# A nanobody against an isochorismatase-like protein

The surface that this nanobody covered was made of the end of a helix, the strand that follows it, and a neighbouring helical turn that runs into a loop. It belongs to an isochorismatase-like domain-containing protein from Nostocaceae. All structures and outcomes here were predicted by computation, and none was tested experimentally.

Target sequence: MSEILLVVDMQNGFMPNKCRHIIPTVIKLIERFLEAGKLVEFTKFINTADSNYVKLIHWSSLIREPETSIIDELQPYIHNIFDKPYYSAFTENFSSFILINQISKIYLCGVETDSCIFKTAIDSFERGIEPVIIEDACFSAGGQQAHDAGIFLLKRNIGKNQIQMSNQILENIS

Starting nanobody: QVQLVESGGGLVQAEGSLRLSCLVSGDVSNVILWGWYRQAPGKQREFVARILFNGKIKYADSVRGRFTISKDNSKKTLYLQMGSLQPEDTAVYYCRLLSRGDYWGQGTQVTVSS

Co-folded model of the target and the binder:
């Protein structure tokens, strides 16, 4: 039974100043998982001009570089990236990776608590894979209110014990 | 492909020293981490020491102050200098290189007698 750290959408277009405070904690988690011999995987959201994000939300970011690039601080830690055109990480490629590696638990960090993190956690839950949200390593470009709303709904929908703090994870990963 | 071959293990008396080497062969770029791990009989593999891409080094608490990790890029070799060895250090020692792939050696036995 394997577990992974999934670093979600830590891309330039998602990283306005209000989200950047999580970067040091995300790096600590990456380094700890790597030194423990655990899997660390990255996702990238790639928007298109014809998407519902553009049509319905009027949001046209993350279509091309440099917005789509994962932030410079994390680049040295990347060995693999799963591109996705929507909120959830569960594309065909990621789903195959999960199955092949027999992943039973996914630790989630990154952005956005109330969208990509939320949808990925729900999909993981419904697939019988335990999602763990590392609360202080997640945030939202919608600010504190959006983050708190995401955490509230996650506690309700995946269980309060699945919402953890980074120091608990850092102490217990071996 | 990339291959890692450990050497330098053996039998040593308590308080003794050993130097492990790990020769890296093949074409390797963008290395994230070089590391040493060990597995004692009946136990899970555990972290010993690692060097990150930025030169930062970390040791397991059980070996800090006694072991030294280093590398020589020109010789493509990772080292573990082990001092003040104790019977509890008895294990198979594995080197690891993480880049685009996650590469592990086959291991070298270290046995510390009392």
């Amino acid at each position: 039974m394997s577990e992974i750290l999934l670093v979600v959408d830590m891309q330039n277009g998602f990283m306005p100043n209000k989200c950047r405070h999580i970067i040091p904690t995300v790096i600590k988690l990456i380094e700890r998982f790597l030194e423990a011999g655990k899997l660390v995987e990255f996702t990238k959201f790639i928007n298109t001009a014809d998407s519902n994000y553009v049509k319905l939300i009027h949001w046209s970011s993350l279509i091309r570089e440099p917005e789509t690039s994962i932030i410079d601080e994390l680049q040295p830690y990347i060995h693999n990236i799963f591109d996705k055109p929507y909120y959830s990480a569960f594309t065909e490629n990621f789903s195959s990776f999960i199955l092949i590696n027999q992943i039973s638990k996914i630790y989630l960090c990154g952005v956005e608590t109330d969208s990509c993190i939320f949808k990925t956690a729900i999909d993981s839950f419904e697939r019988g894979i335990e999602p763990v949200i590392i609360e202080d390593a997640c945030f939202s470009a919608g600010g504190q209110q959006a983050h708190d709303a995401g955490i509230f709904l996650l506690k309700r929908n995946i269980g309060k014990n699945q919402i953890q703090m980074s120091n608990q994870i850092l102490e217990n990963i071996s | 492909q990339v291959q890692l071959v450990e050497s330098g293990g053996g039998l040593v008396q308590a308080e003794g020293s050993l130097r492990l080497s790990c020769l890296v062969s093949g074409d390797v770029s963008n290395v994230i981490l070089w590391g040493w791990y060990r597995q004692a009989p009946g136990k899970q593999r555990e972290f010993v020491a690692r060097i990150l891409f930025n030169g930062k080094i970390k040791y397991a608490d059980s070996v800090r102050g006694r072991f030294t990790i280093s590398k020589d890029n020109s010789k493509k070799t990772l080292y573990l200098q082990m001092g003040s060895l104790q019977p509890e250090d008895t294990a198979v020692y594995y080197c690891r290189l993480l880049s685009r792939g996650d590469y592990w050696g086959q291991g070298t036995q270290v046995t510390v007698s009392s």

Numbering runs sequentially along each chain and follows no antibody scheme. On the target, the helix presented E31, L34 and E35, the strand ran from G37 to V40, and the turn and loop carried P76 to H79. The starting nanobody met this patch with all three CDRs and with its framework residues Y37 and F47.

## R50F and F53W

Both substitutions lay in CDR2, where R50 formed a salt bridge with the target's E35 and F53 rested against its P76 and Y77. Predicted affinity rose sharply, and this mutant became the best design so far.

F50 still lay against E35, without the charge pair, and W53 kept both partners. Elsewhere, the binder's I32 reached H79, its Y37 hydrogen-bonded to the L34 backbone, and its R96 settled against G37. The broader indole may have suited the proline and tyrosine rings, though its contribution could not be separated from that of F50.

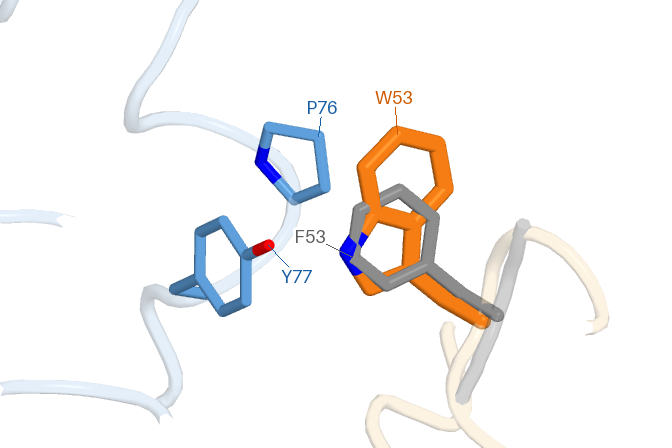
F53W beside the target's P76 and Y77, with the old side chain gray, the new one orange and target residues blue. These views use one predicted model apiece and draw its polar contacts as dashes; the description keeps to bonds found in a majority of the models.

## F50R, L98Y and S99A

Arginine returned in place of F50, which had leaned on the target's E35. In CDR3, L98 had touched the target's L34 and H79, and S99 had grazed H79. The mutant was superior by the score and took over as the best design so far.

Y98 kept the leucine's contacts, added L39, and hydrogen-bonded to H79 and the V40 backbone. A99 bonded to H79 through its main chain. R50 only brushed E35, and the binder's K56 lost a salt bridge to E31. Tyrosine was the likeliest source of the gain, since its ring could cover leucines while its hydroxyl reached polar groups.

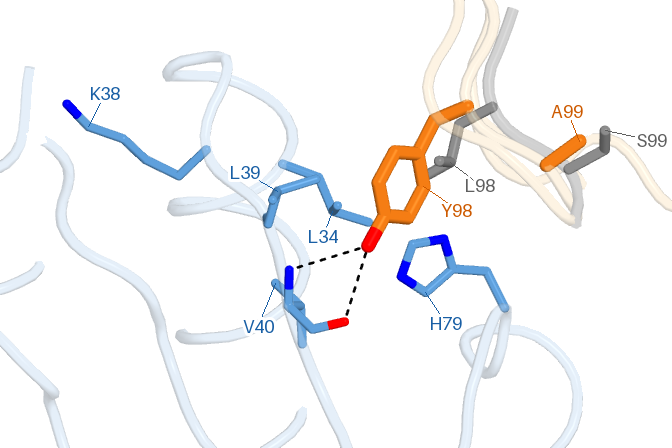
L98Y and S99A with the target's L34, K38, L39, V40 and H79.

## R50W, Y98R and G101R

The binder's R50 and G101 had only skimmed the target's E35 and H79, respectively, while Y98 lay among L34, L39, V40 and H79. Predicted affinity fell steeply, and the substitutions were dropped. No reliable binding pose emerged. Placing a charge against two leucines was a plausible cause, as was the bulk added at the other two positions.

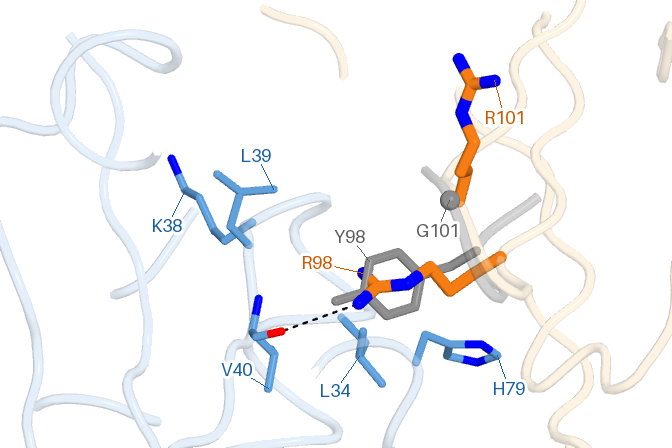
Y98R and G101R near the target's L34, L39, V40 and H79.

## K58Y, R96Y and G101F

Aromatics replaced three binder residues: K58, which paired with the target's E35; R96, which touched G37 and hydrogen-bonded to the backbone of L34 and K38; and G101, at the fringe of H79. The combination was expected to reduce affinity greatly and was set aside. Its placement on the target was uncertain. Tyrosine could presumably reproduce neither the lysine's salt bridge nor the arginine's several hydrogen bonds.

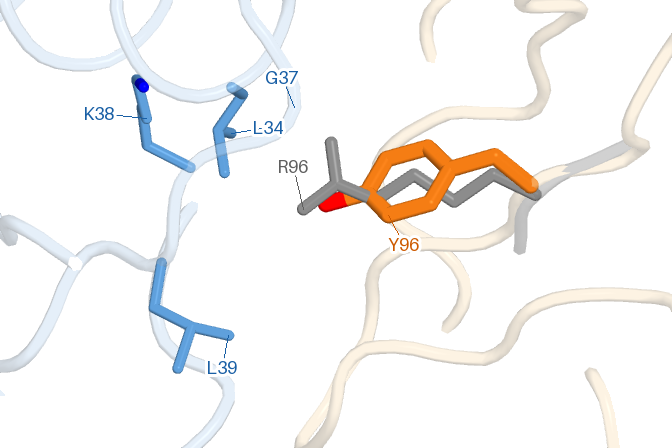
R96Y laid onto the earlier pose, beside the target's L34, G37, K38 and L39.

## W53F, Y98R and D102S

In the best design so far, W53 lay on the target's P76 and Y77 and hydrogen-bonded to the latter. Y98 spanned the leucines and H79, and D102 touched L39. This mutant was far inferior by the score and was not kept. It had no dependable pose, perhaps because it gave up the indole's hydrogen-bond donor and the tyrosine ring together.

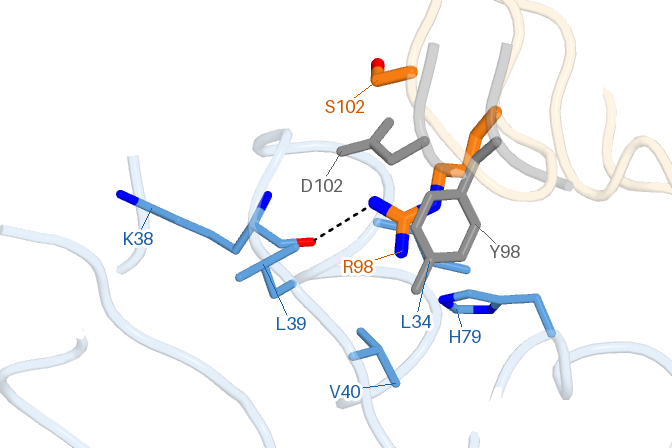
Y98R and D102S with the target's L34, L39, V40 and H79.

## I32L, L33T and W53Y

In CDR1, I32 had contacted the target's Y77, I78 and H79, and L33 its L34, while W53 in CDR2 covered P76 and Y77. A large fall in predicted affinity followed, leaving the best design so far unchanged.

The nanobody shifted on the target. L32 traded I78 for L34, which T33 scarcely reached, and Y53 left P76, lying against L34 and Y77 and hydrogen-bonding to E31. The binder's N30 and R50 found new contacts, but its Y37 lost its hold on L34 and E35. Reshaping the hydrophobic contacts seemed to have pulled the framework away from the helix end.

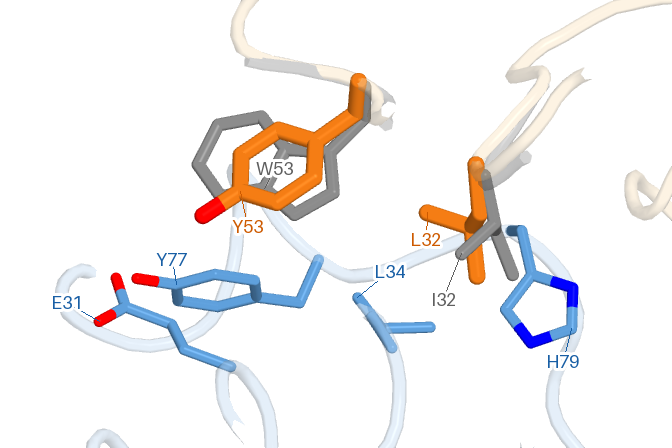
I32L and W53Y with the target's E31, L34, Y77 and H79, the old binder laid onto the new pose.

## L52E, R96T and Y98W

The binder's L52 had rested on the target's E31, R96 had bonded to the backbone around G37, and Y98 had reached V40. Predicted affinity dropped a long way, and the mutant was discarded. With no trustworthy pose, the reasons remained conjecture: glutamate would face another glutamate, threonine was probably too short to reach the backbone, and tryptophan lacked the hydroxyl.

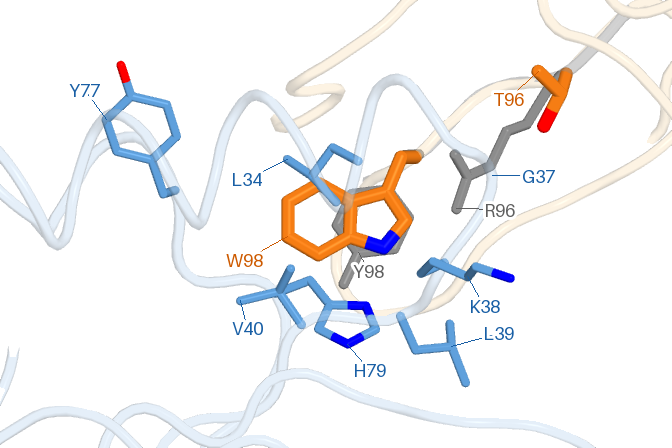
R96T and Y98W laid onto the earlier pose, near the target's L34, G37, L39, V40 and H79.

## Y98L and R100H

Two CDR3 residues that hydrogen-bonded to the target's H79 were changed: Y98, and R100, which did so through its backbone. By the score the pair was much inferior, and it was not carried forward. The complex could not be modelled with confidence. Leucine had been compatible with a defined pose earlier, so the lost tyrosine bonds may have been only part of the explanation, with histidine perhaps disturbing the loop.

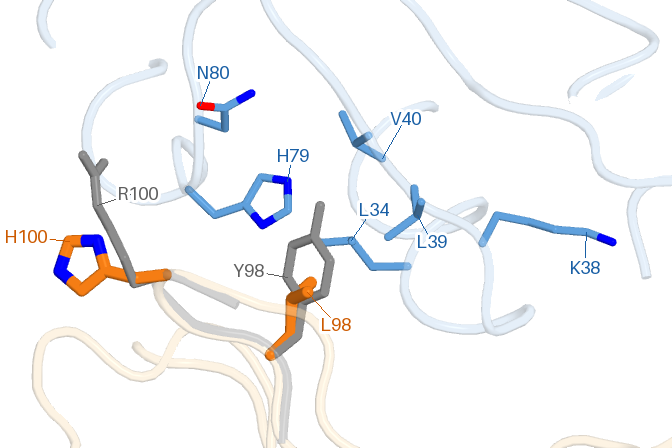
Y98L and R100H laid onto the earlier pose, with the target's L34, L39, V40 and H79.

## R96D and G101T

The binder's R96 had donated hydrogen bonds to the target backbone at L34 and K38, whereas G101 had hardly met H79. These substitutions were expected to reduce affinity severely and were abandoned. No clear pose was found. A short, negative aspartate would be a poor partner for backbone carbonyls, and threonine may have restricted a turn that relied on glycine.

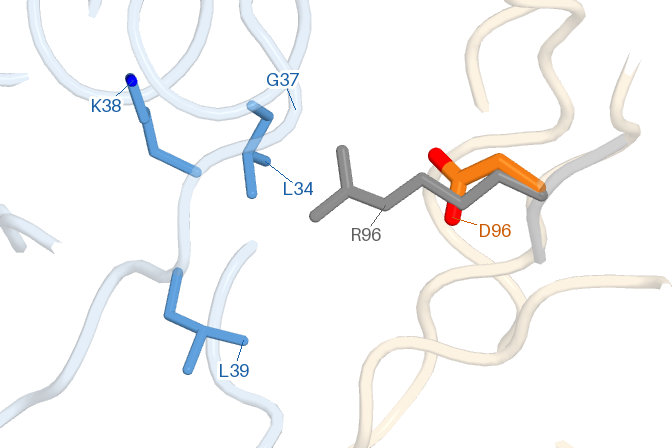
R96D laid onto the earlier pose, facing the target's L34, G37, K38 and L39.

## L33I, W53S and Y98L

Here L33 and Y98, which both touched the target's L34, were replaced along with W53, the partner of P76 and Y77. The mutant scored far below the best design so far, which stayed in place. Its docking was unresolved. Removing two large aromatics probably left too little surface to hold the nanobody in one orientation.

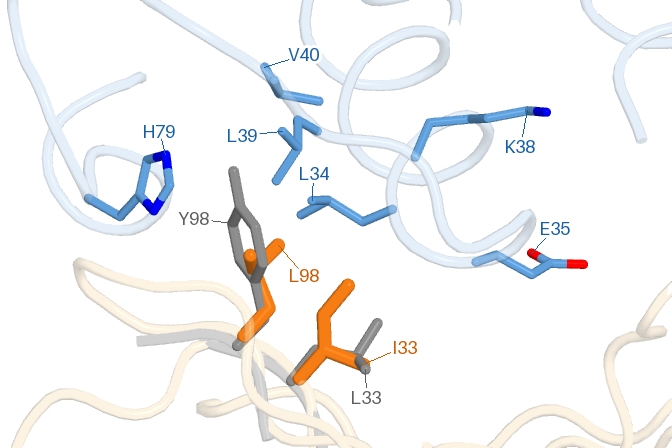
L33I and Y98L laid onto the earlier pose, by the target's L34, E35, L39 and H79.

## R96K, Y98M and D102E

All three original CDR3 residues met the target's strand: R96 at G37 and K38, Y98 at L39 and V40, and D102 at L39. Although the charges were preserved, predicted affinity fell heavily, and none of the changes was retained. There was no convincing pose. Geometry may have mattered more than charge, since lysine lacks arginine's spread of donors and methionine has no hydroxyl.

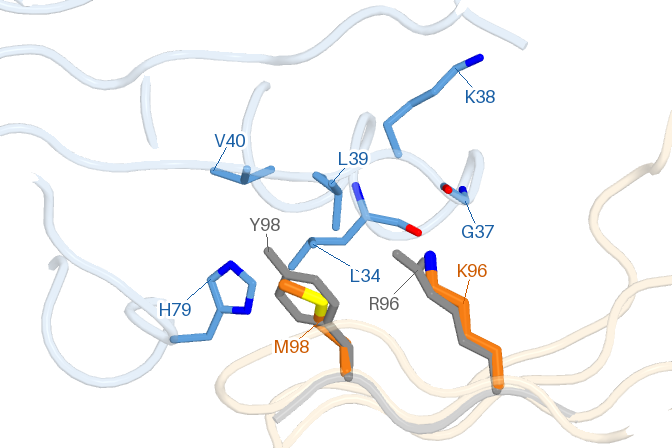
R96K and Y98M laid onto the earlier pose, with the target's L34, G37, K38, V40 and H79.

## W53F, Y98L and D102S

Positions 53 and 98, whose aromatics hydrogen-bonded to the target's Y77 and H79, reverted to their starting residues, and D102, beside L39, became serine. The result was markedly inferior by the score and was rejected. No firm pose appeared. With F53 and S102 present, leucine at 98 fared poorly just as arginine had, so an unwelcome charge could not explain both results.

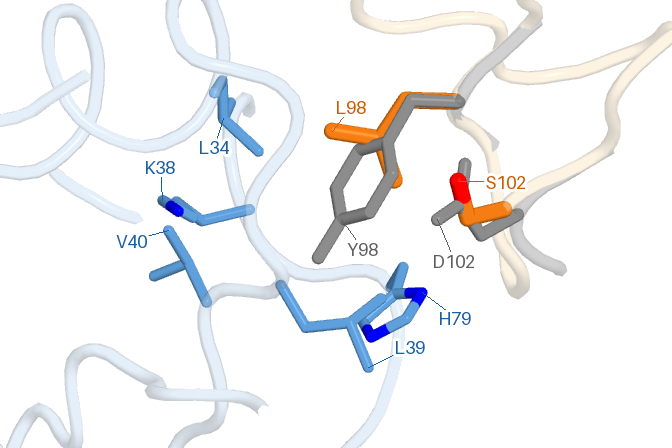
Y98L and D102S laid onto the earlier pose, near the target's L34, L39, V40 and H79.

## R50Y, L52V and Y98H

In CDR2, R50 had glanced off the target's E35 and L52 had lain on E31, while Y98 in CDR3 stretched to V40. A large reduction in affinity was expected, so the mutant went no further. Its binding mode was undefined. Histidine offered a ring and hydrogen bonding but probably lacked the reach, and valine may have fallen short of E31.

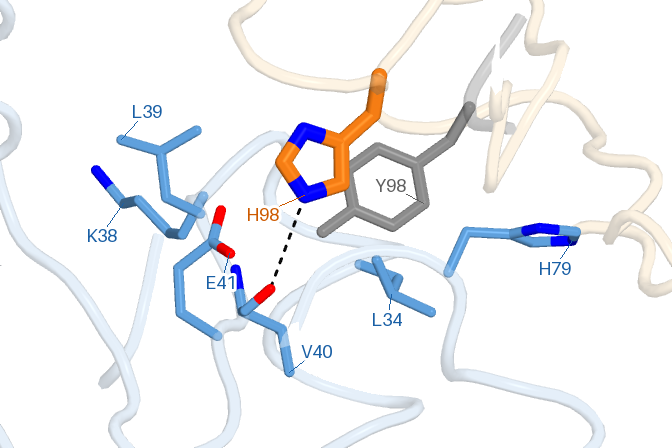
Y98H among the target's L34, L39, V40, E41 and H79.

## R50S and Y98K

This mutant replaced the binder's R50, marginal at the target's E35, and Y98, which bridged L34, the strand and H79. Predicted affinity declined substantially, and the best design so far stood.

In a displaced pose, S50 made no consistent contact and K98 kept only L34. The binder's N30 and R100 gained contacts with H79, and its K56 paired with E31, but its Y37 and R96 slipped off G37, and Y37 lost its bond to L34. The new salt bridge apparently could not offset the looser grip on the strand.

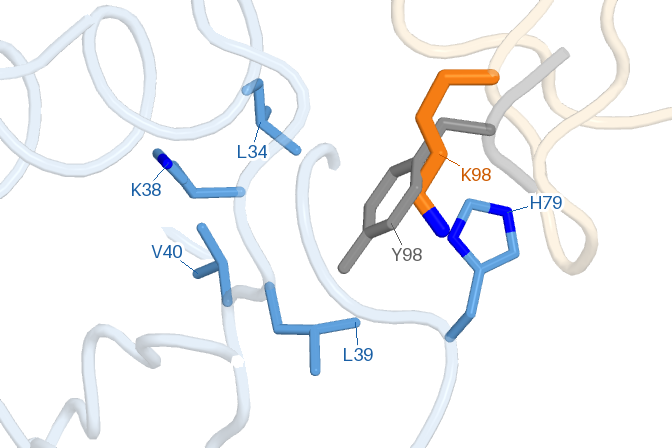
Y98K with the target's L34, K38, L39, V40 and H79.

## L52F and D102I

The binder's L52 had contacted the target's E31, and D102 its L39. Substituting both was expected to reduce affinity considerably, and neither change was adopted. No credible pose resulted. Isoleucine next to a leucine looked reasonable, and the earlier contacts did not explain the loss.

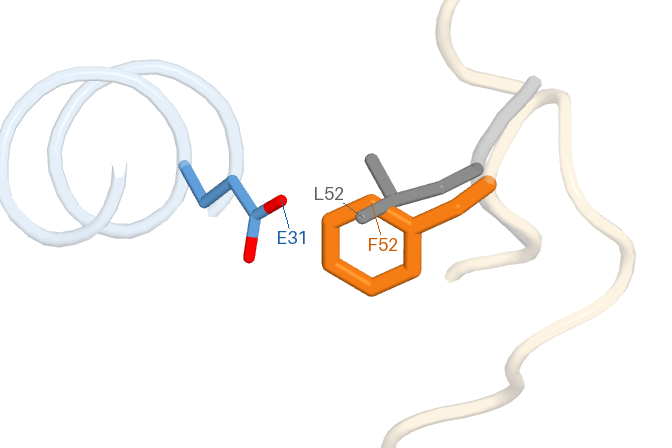
L52F laid onto the earlier pose, next to the target's E31.

## R50K and G101P

Both binder residues were peripheral, R50 just touching the target's E35 and G101 its H79. Predicted affinity nevertheless fell sharply, and the pair was discarded. The nanobody found no well-defined position. Such slight contacts could hardly account for this, but proline may have forced CDR3 into a different shape.

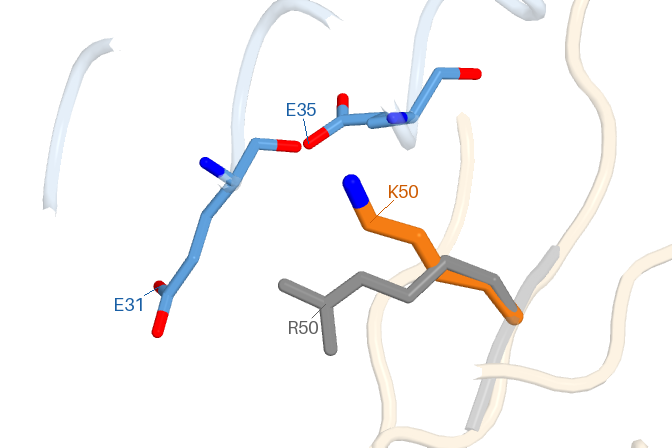
R50K laid onto the earlier pose, near the target's E31 and E35.

## The best design and what the target favored

The best design overall was the second mutant, which differed from the start by F53W, L98Y and S99A. Its interface was confidently modelled, and its predicted affinity was far above that of the starting nanobody.

Final nanobody: QVQLVESGGGLVQAEGSLRLSCLVSGDVSNVILWGWYRQAPGKQREFVARILWNGKIKYADSVRGRFTISKDNSKKTLYLQMGSLQPEDTAVYYCRLYARGDYWGQGTQVTVSS

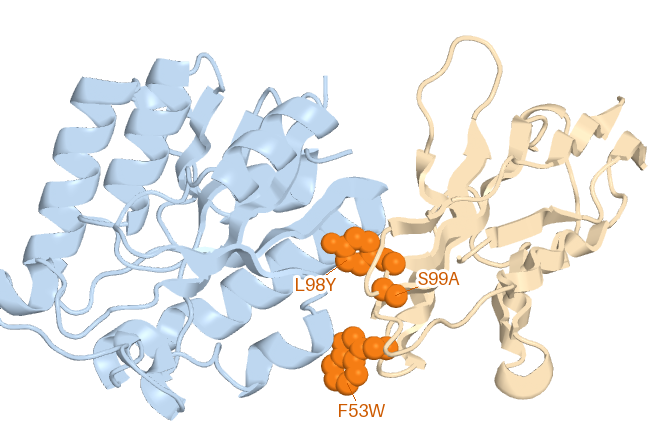
The whole final complex, with the target pale blue, the binder pale orange and side chains that differ from the start as orange spheres.

No substitution was tested alone, so the preferences at individual positions remained inferences. The predictions favored two aromatics able to hydrogen-bond: tyrosine at binder position 98, covering the target's L34 and L39 and bonding to V40 and H79, and tryptophan at 53, against P76 and Y77. At the helix end, they favored the binder's R96 and Y37 as donors to the target backbone, with K58 pairing with E35 and F47 lying against it. The binder's aliphatic I32, L33 and L52 covered the target's loop, L34 and E31, respectively, while the main chain at 99 and 100 held H79.

The predictions argued against shortening or charging position 98, shrinking 53, or exchanging arginine at 96, even for lysine. They also counselled caution at lightly engaged CDR3 positions, since every mutant that altered G101 or D102 lost its defined pose.